Client: The target is the small ubiquitin-related modifier from Caenorhabditis.

Target sequence: MADNGATAAAAPGGNNADYIKIKIMIQDRNEVNFRIKLGTPMTWVMNEYAYHVGVSVENLRFLFYGRPIYDKDTPKSLEMDDDDVIEVYRLQP

Starting minibinder sequence: SNKGMTDEQLVELLKSKVTKEQNKKLIKKSKEIKREYKKKGIIINFILRPEPDGSLSVLAIVEDPEGKLTQEEFDKVVKEAKEKLRKILE

Predicted complex (target, then binder):
């Protein structure tokens, strides 16, 4: 089913009306949890994660089910649910 | 690098092995699986892991916060959930 128009209302589902908990993991290790609104731009999440782990966001790649997450994506546009996992890879010189 | 691939190579492998169409199917199927098990009090999440031989595997992360599963049942949940998603990648 297409998710048309839901972005203007409240997020459907999650622990409360507008929030889900997502996990960001490096190769299923070192889990960092975020509680975010379904409309939160993923760029905010990626920047916060980079700050948390002390790495420039430019050196990180974030994937959801094997595809990159773009700056304008939101948990809603990616159709994420509570407890979904984002994999992160650190680019090395 | 570990196992012959850098993290950058692993990202490129994932992008080459998972089409946009497969990605959408994986997300849709995972939602169905998660909903069904949530009715039973079981939390399931998935990740895709590139293997050293260049293949992809699906890992299922299963949580049983209410302690409803025996170890045998837990292992069965893991196996069945992984296979449902693996079919999308074949």
């Amino acid at each position: 089913m297409a998710d048309n128009g839901a972005t203007a209302a409240a997020a459907p589902g999650g622990n409360n009306a507008d929030y889900i908990k997502i996990k960001i993991m490096i190769q299923d290790r070192n889990e960092v949890n975020f509680r975010i609104k379904l409309g939160t731009p993923m760029t905010w999440v990626m920047n916060e994660y980079a700050y948390h782990v002390g790495v420039s966001v430019e050196n990180l790649r974030f994937l959801f089910y094997g595809r990159p997450i773009y700056d304008k994506d939101t948990p809603k546009s990616l159709e994420m649910d509570d407890d979904d996992v984002i994999e992160v890879y650190r680019l090395q010189p | 690098s570990n196992k012959g691939m850098t993290d950058e190579q692993l990202v490129e492998l994932l992008k080459s092995k998972v089409t946009k169409e497969q990605n959408k199917k994986l997300i849709k199927k995972s939602k169905e699986i998660k909903r069904e098990y949530k009715k039973k009090g079981i939390i399931i999440n998935f990740i895709l892991r590139p293997e050293p031989d260049g293949s992809l595997s699906v890992l299922a992360i299963v949580e049983d916060p209410e302690g409803k599963l025996t170890q045998e049942e837990f292992d069965k949940v893991v196996k069945e959930a992984k296979e449902k998603l693996r079919k999308i990648l074949e």

Consultant: All the structures and binding outcomes I describe are computed predictions, not measurements.

Client: Could you give me your best estimate of whether Ile43 to Thr in the binder strengthens, weakens or preserves binding?

Consultant: Preserves it, by this estimate. Ile43, on the binder's first strand, only grazes the target's Asp83, and the smaller, polar threonine makes no stable contact. There seems to be little to lose here. The starting design remains our baseline.

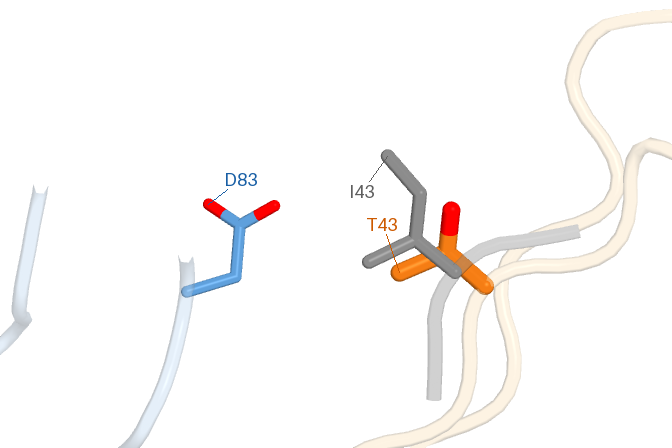
Ile43 to Thr near the target's Asp83, with the old side chain in grey, the new one in orange and the target residue in blue. Here and below, any dashes link polar atoms that lie close in one sampled model; the description keeps to bonds found in a majority of the models.

Client: Would you expect Leu14 to Phe to help this binder engage the target?

Consultant: No, predicted engagement seems unaffected. In the first helix, leucine rests against the target's Leu63 and Tyr89, whereas phenylalanine meets Leu63 and Gly66. Elsewhere, binder Val18 and Leu26 stop nestling against target Arg67 and Tyr65, respectively. Either hydrophobic side chain appears to suit this patch, and the baseline keeps leucine.

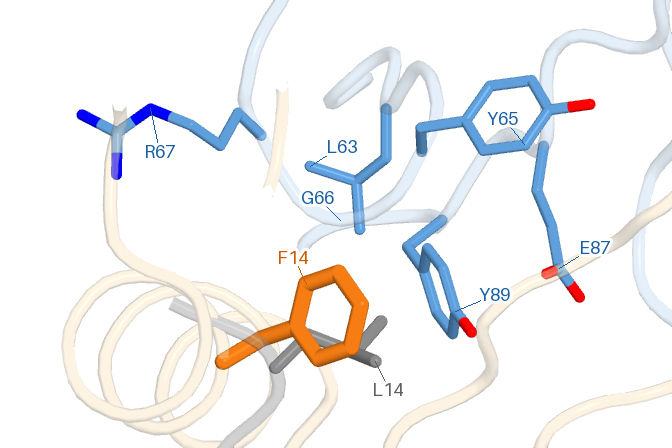
Leu14 to Phe, with target residues including Leu63, Gly66 and Tyr89.

Client: Does Asn23 to Asp favour binding or disfavour it?

Consultant: Neither, the prediction suggests. Asn23, in the second helix, hydrogen-bonds to the target backbone at Phe64 and Tyr65 and lies against Arg67. Aspartate instead forms a salt bridge with that arginine. The pose shifts, and binder Asp7 leaves target Tyr89 and Arg90 for Arg61 and Pro68. New charge pairs may offset the lost hydrogen bonds. The baseline stands.

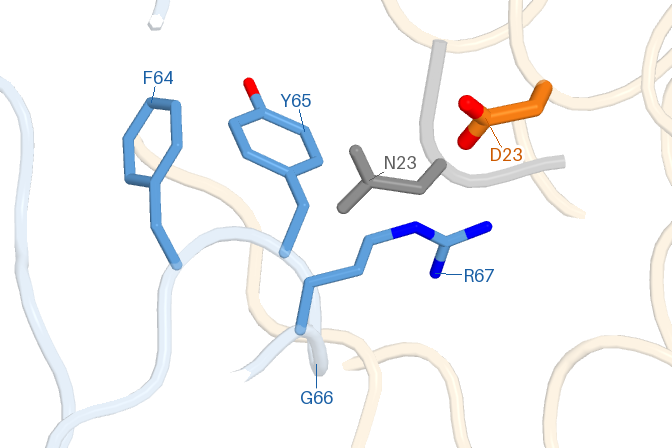
Asn23 to Asp beside the target's Phe64, Tyr65, Gly66 and Arg67.

Client: Would you be able to tell me whether Asn23 to Lys damages the interface?

Consultant: Yes, predicted binding suffers. Lysine still touches the target's Arg67 but loses the backbone hydrogen bonds, and binder Lys34 loses its bond to the backbone of target Asp82. Unlike aspartate, lysine offers the arginine no compensating opposite charge, which may explain the difference. Asn23 stays.

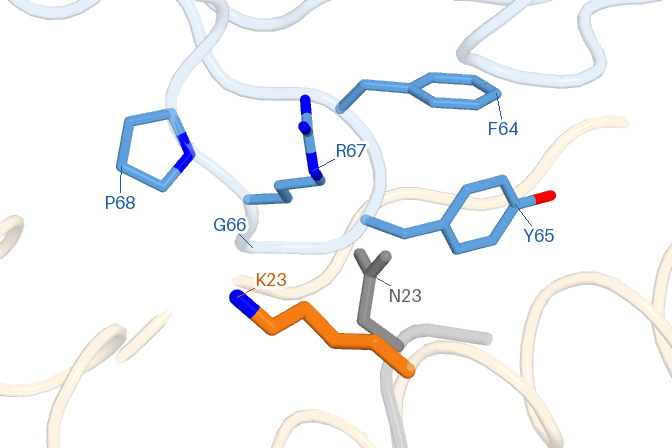
Asn23 to Lys beside the target loop from Phe64 to Pro68.

Client: What is your best estimate for Glu63 to Arg: does it strengthen, weaken or preserve binding?

Consultant: Preserves it, by this estimate. The glutamate, on the binder's second strand, just brushes the target's Lys23. Arginine puts a positive charge near that lysine, normally unfavourable, but perhaps too peripheral here to matter. The baseline keeps glutamate.

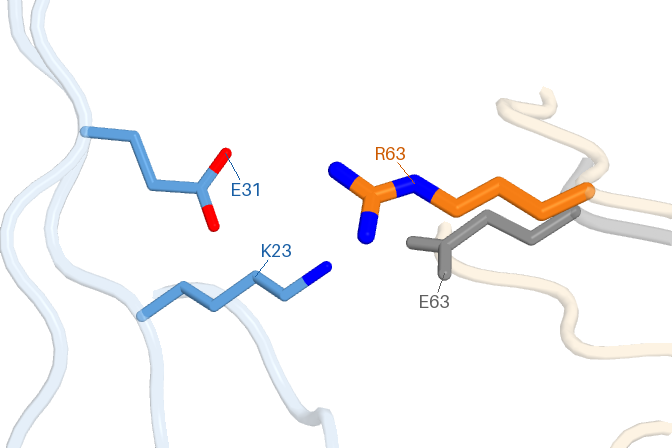
Glu63 to Arg, with the target's Lys23 and Glu31.

Client: Would you expect Arg49 to Thr to help the binder engage?

Consultant: No, modelled engagement seems unaffected. Arg49, on the first strand, forms a salt bridge with the target's Asp28, while the shorter threonine finds no lasting partner. Binder Lys20 gains contact with target Arg67, so either that compensates or the bridge may contribute little. This mutant is not carried forward.

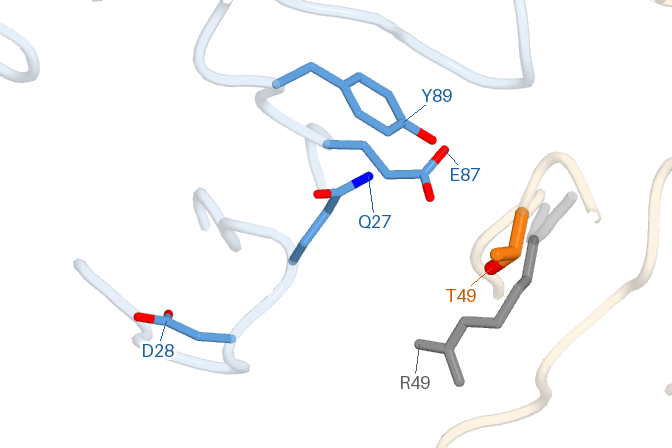
Arg49 to Thr, with the target's Gln27, Asp28, Glu87 and Tyr89.

Client: Does Lys20 to Tyr favour binding or disfavour it?

Consultant: Favours it, as predicted binding goes, and this mutant becomes the baseline. Both side chains at this second-helix position only skim the target's Arg67, while elsewhere binder Ile61 gains a hydrophobic contact with target Met25. Removing a positive charge near the arginine may help, but the local contacts do not explain the gain.

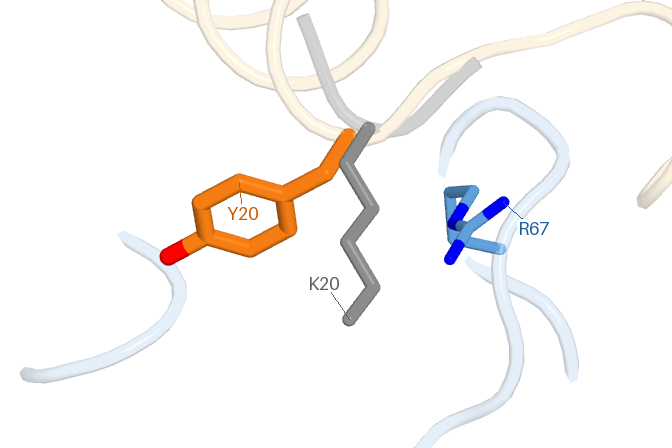
Lys20 to Tyr near the target's Arg67.

Client: Can you tell me whether Asn45 to Gly damages the interface?

Consultant: No, it is predicted to benefit binding. Asn45, on the first strand, sits against the target's Asp83 and Val85, which glycine scarcely reaches. However, binder Lys38 gains a salt bridge with target Asp83, and binder Leu14 and Arg49 settle against target Gly66 and Asp28, respectively. Removing the side chain may let the surrounding surfaces fit better. Gly45 joins Tyr20 in the baseline.

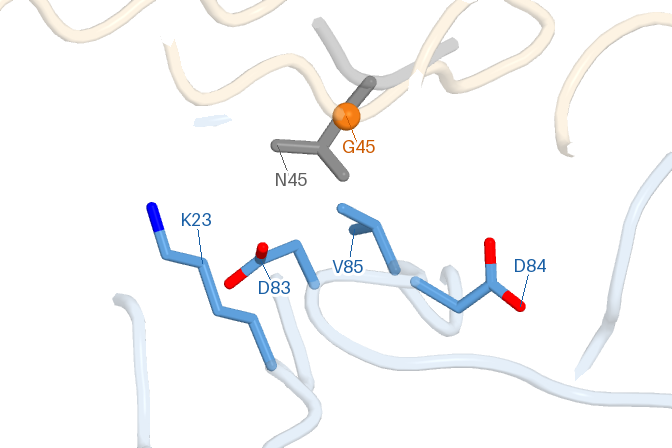
Asn45 to Gly, with the target's Lys23, Asp83, Asp84 and Val85.

Client: Could you estimate whether Asp7 to Ala strengthens, weakens or preserves binding?

Consultant: Preserves it, by this estimate. Asp7, in the first helix, touches the target's Tyr89 and Arg90 and hydrogen-bonds to the latter's backbone. Alanine meets target Leu91 instead, and binder Leu59 loses contact with target Asp28. A small nonpolar contact seems an adequate replacement for the polar one. The baseline is unchanged.

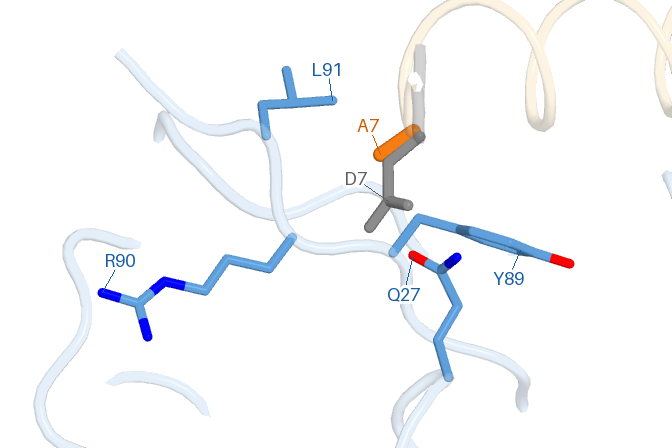
Asp7 to Ala, with target residues including Tyr89, Arg90 and Leu91.

Client: Would you expect Thr70 to Ser to help engagement?

Consultant: No, engagement seems unaffected in the prediction. Neither residue in this binder loop keeps contact with the target, so dropping a methyl group presumably changes little at the interface. Thr70 stays.

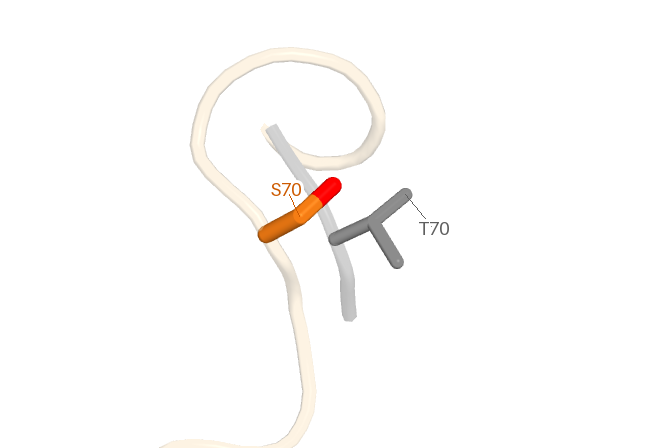
Thr70 to Ser, with no target residue close enough to draw.

Client: Does Ile47 to Ala favour binding or disfavour it?

Consultant: Neither, it seems from the prediction. Ile47, on the first strand, lies against the target's Asp28, Val85 and Glu87, and alanine retains Val85 and Glu87. Binder Ile27 also parts from target Glu79, and binder Lys38 loses its bridge to target Asp83. Even so, the bulk of isoleucine appears dispensable. With no gain, the baseline stays as it is.

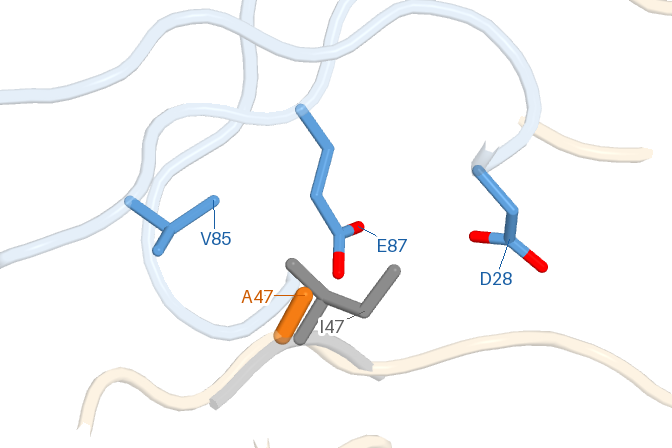
Ile47 to Ala beside the target's Asp28, Val85 and Glu87.

Client: Would you be able to tell me whether Lys17 to Pro damages the interface?

Consultant: No, it likely benefits binding, according to the prediction. Lys17, in a binder loop, has no persistent target contact, and proline only brushes the target's Gly66. Elsewhere, binder Leu10, Arg49 and Pro50 gain contacts with target Leu91, Glu87 and Leu63, respectively. Binder Asp7 loses its contact with target Tyr89 and its bond to the Arg90 backbone, and binder Glu8 leaves target Leu91. Proline restricts the backbone and may hold the loop in a shape that seats the binder better. Pro17 enters the baseline.

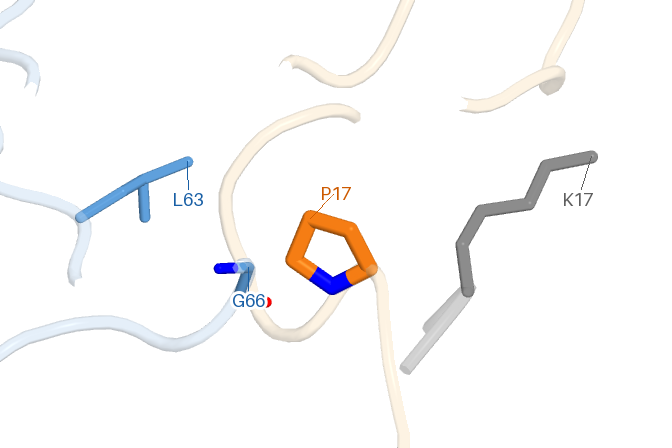
Lys17 to Pro near the target's Leu63 and Gly66, with the old binder overlaid on the new pose.

Client: By your best estimate, does Ser16 to Tyr strengthen, weaken or preserve binding?

Consultant: Preserves it, as modelled. Ser16, in the same loop, hydrogen-bonds to the target's Arg67, whereas the bulky tyrosine finds no stable contact. Binder Leu10 and Leu14 also lose touch with target Tyr89 and Leu63, respectively. The contacts do not explain why these losses are tolerated. The baseline keeps serine.

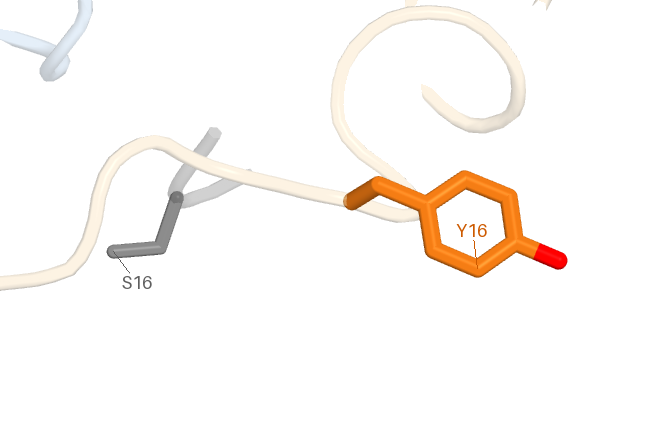
Ser16 to Tyr, with the old binder overlaid on the new pose and no target residue near enough to draw.

Client: Would you expect Asn2 to Leu to help this binder engage the target?

Consultant: No, computed engagement is about the same. Asn2, in the loop at the binder's N terminus, grazes the target's Arg90 and Gln92. Leucine rests on target Tyr89, a reasonable hydrophobic pairing, but a contact from a potentially mobile chain end may add little. The substitution is not kept.

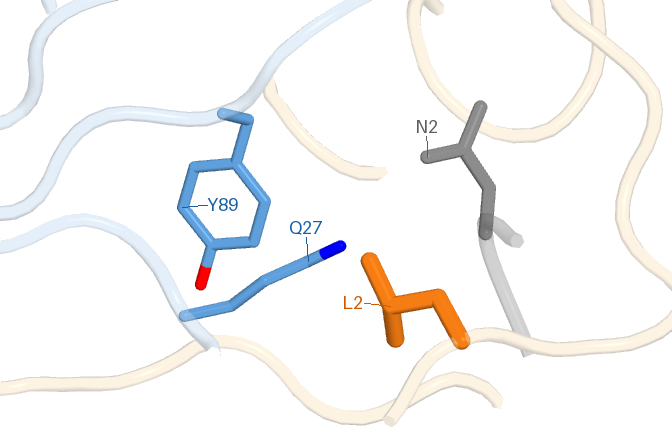
Asn2 to Leu near the target's Gln27 and Tyr89, with the old binder overlaid on the new pose.

Client: Does Ser30 to Asn favour binding or disfavour it?

Consultant: Disfavours it, by this prediction. Ser30, in the second helix, both touches and hydrogen-bonds to the target's Tyr65. Asparagine keeps the contact but loses the bond, suggesting that its longer amide cannot match the placement of serine's hydroxyl. Gains elsewhere, including a backbone hydrogen bond between binder Leu48 and target Gly66, apparently fail to compensate. Ser30 stays.

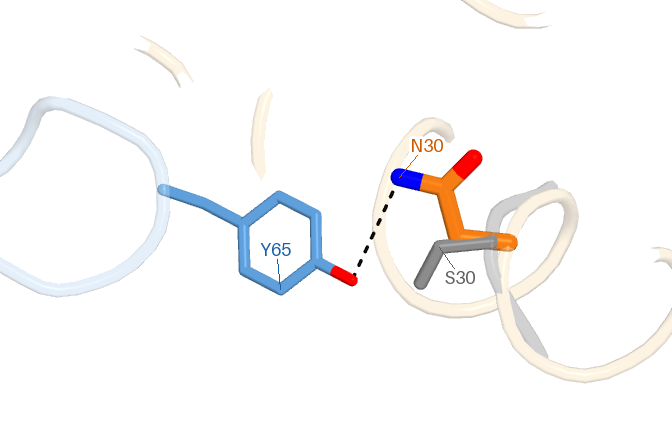
Ser30 to Asn beside the target's Tyr65.

Client: Can you tell me whether Thr19 to Tyr damages the interface?

Consultant: Yes, binding is expected to suffer. Thr19, in the loop before the second helix, lightly touches the target's Arg67, and tyrosine holds no contact. Binder Val18 loses its backbone hydrogen bond to that arginine, while binder Leu10 and Leu14 part from target Tyr89 and Leu63. New contacts form with target Gly66 and Pro68, but the large ring may unsettle the loop and the adjoining first helix. The baseline keeps threonine.

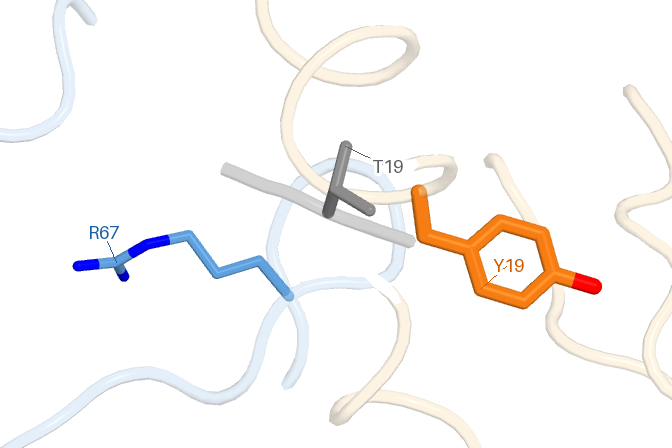
Thr19 to Tyr near the target's Arg67.

Client: Could you give me your best estimate of whether Asp7 to Leu strengthens, weakens or preserves binding?

Consultant: Preserves it, by this estimate. In the current baseline, this first-helix aspartate leans on the target's Leu91 and hydrogen-bonds to the backbone of target Gln92. Leucine merely skims Leu91. As with alanine, aspartate's hydrogen bond appears dispensable, and the baseline is unchanged.

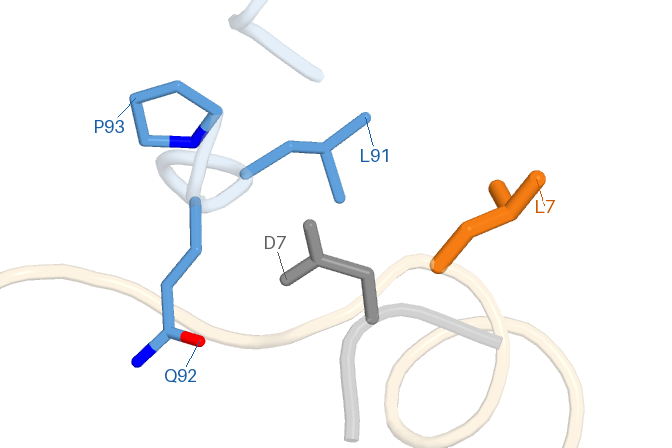
Asp7 to Leu, with the target's Leu91, Gln92 and Pro93.

Client: Which design comes out best overall?

Consultant: The one carrying Lys17 to Pro, Lys20 to Tyr and Asn45 to Gly, which is predicted to be far better than the starting design.

Final sequence: SNKGMTDEQLVELLKSPVTYEQNKKLIKKSKEIKREYKKKGIIIGFILRPEPDGSLSVLAIVEDPEGKLTQEEFDKVVKEAKEKLRKILE

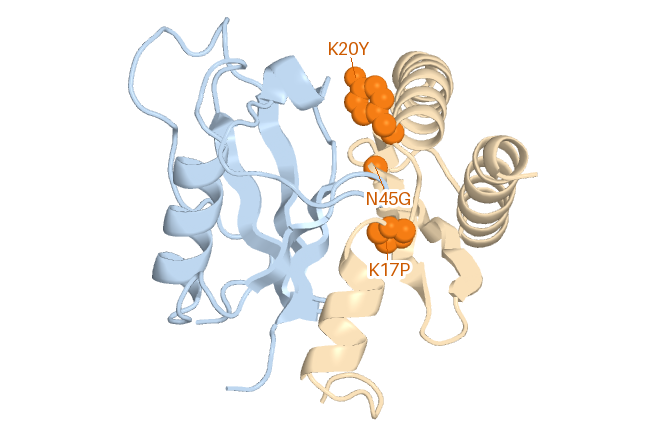
The whole final complex, with the target in pale blue, the binder in pale orange and the substitutions Lys17 to Pro, Lys20 to Tyr and Asn45 to Gly as orange spheres.

Client: What does this target want from a binder?

Consultant: The predictions favour well-placed polar groups around the target loop from Phe64 to Arg67. That means a small hydroxyl at binder position 30 for target Tyr65, and asparagine at binder position 23 for the loop's backbone, or aspartate for its arginine. Around these, the modelled interface uses hydrophobic side chains: binder Ile27, Phe46 and Leu48 against target Tyr65, and binder Leu10, Val11, Leu14 and Pro50 over the target's Leu63, Tyr89 and Leu91. Binder Lys24 and Lys34 pair with target Glu79 and Asp84. Of those hydrophobic and charged positions, only 14 is varied, and it accepts phenylalanine; the others' roles are inferred from the structure.

The predictions also favour binder Pro17, Tyr20 and Gly45, which hardly touch the target and may work by improving the fit elsewhere. Binder positions 2, 7, 16, 43, 47, 49, 63 and 70 tolerate the substitutions discussed without benefit. What the predictions discourage in the binder is lysine at 23, beside the target's Arg67, the longer asparagine at 30, and a bulky tyrosine at 19.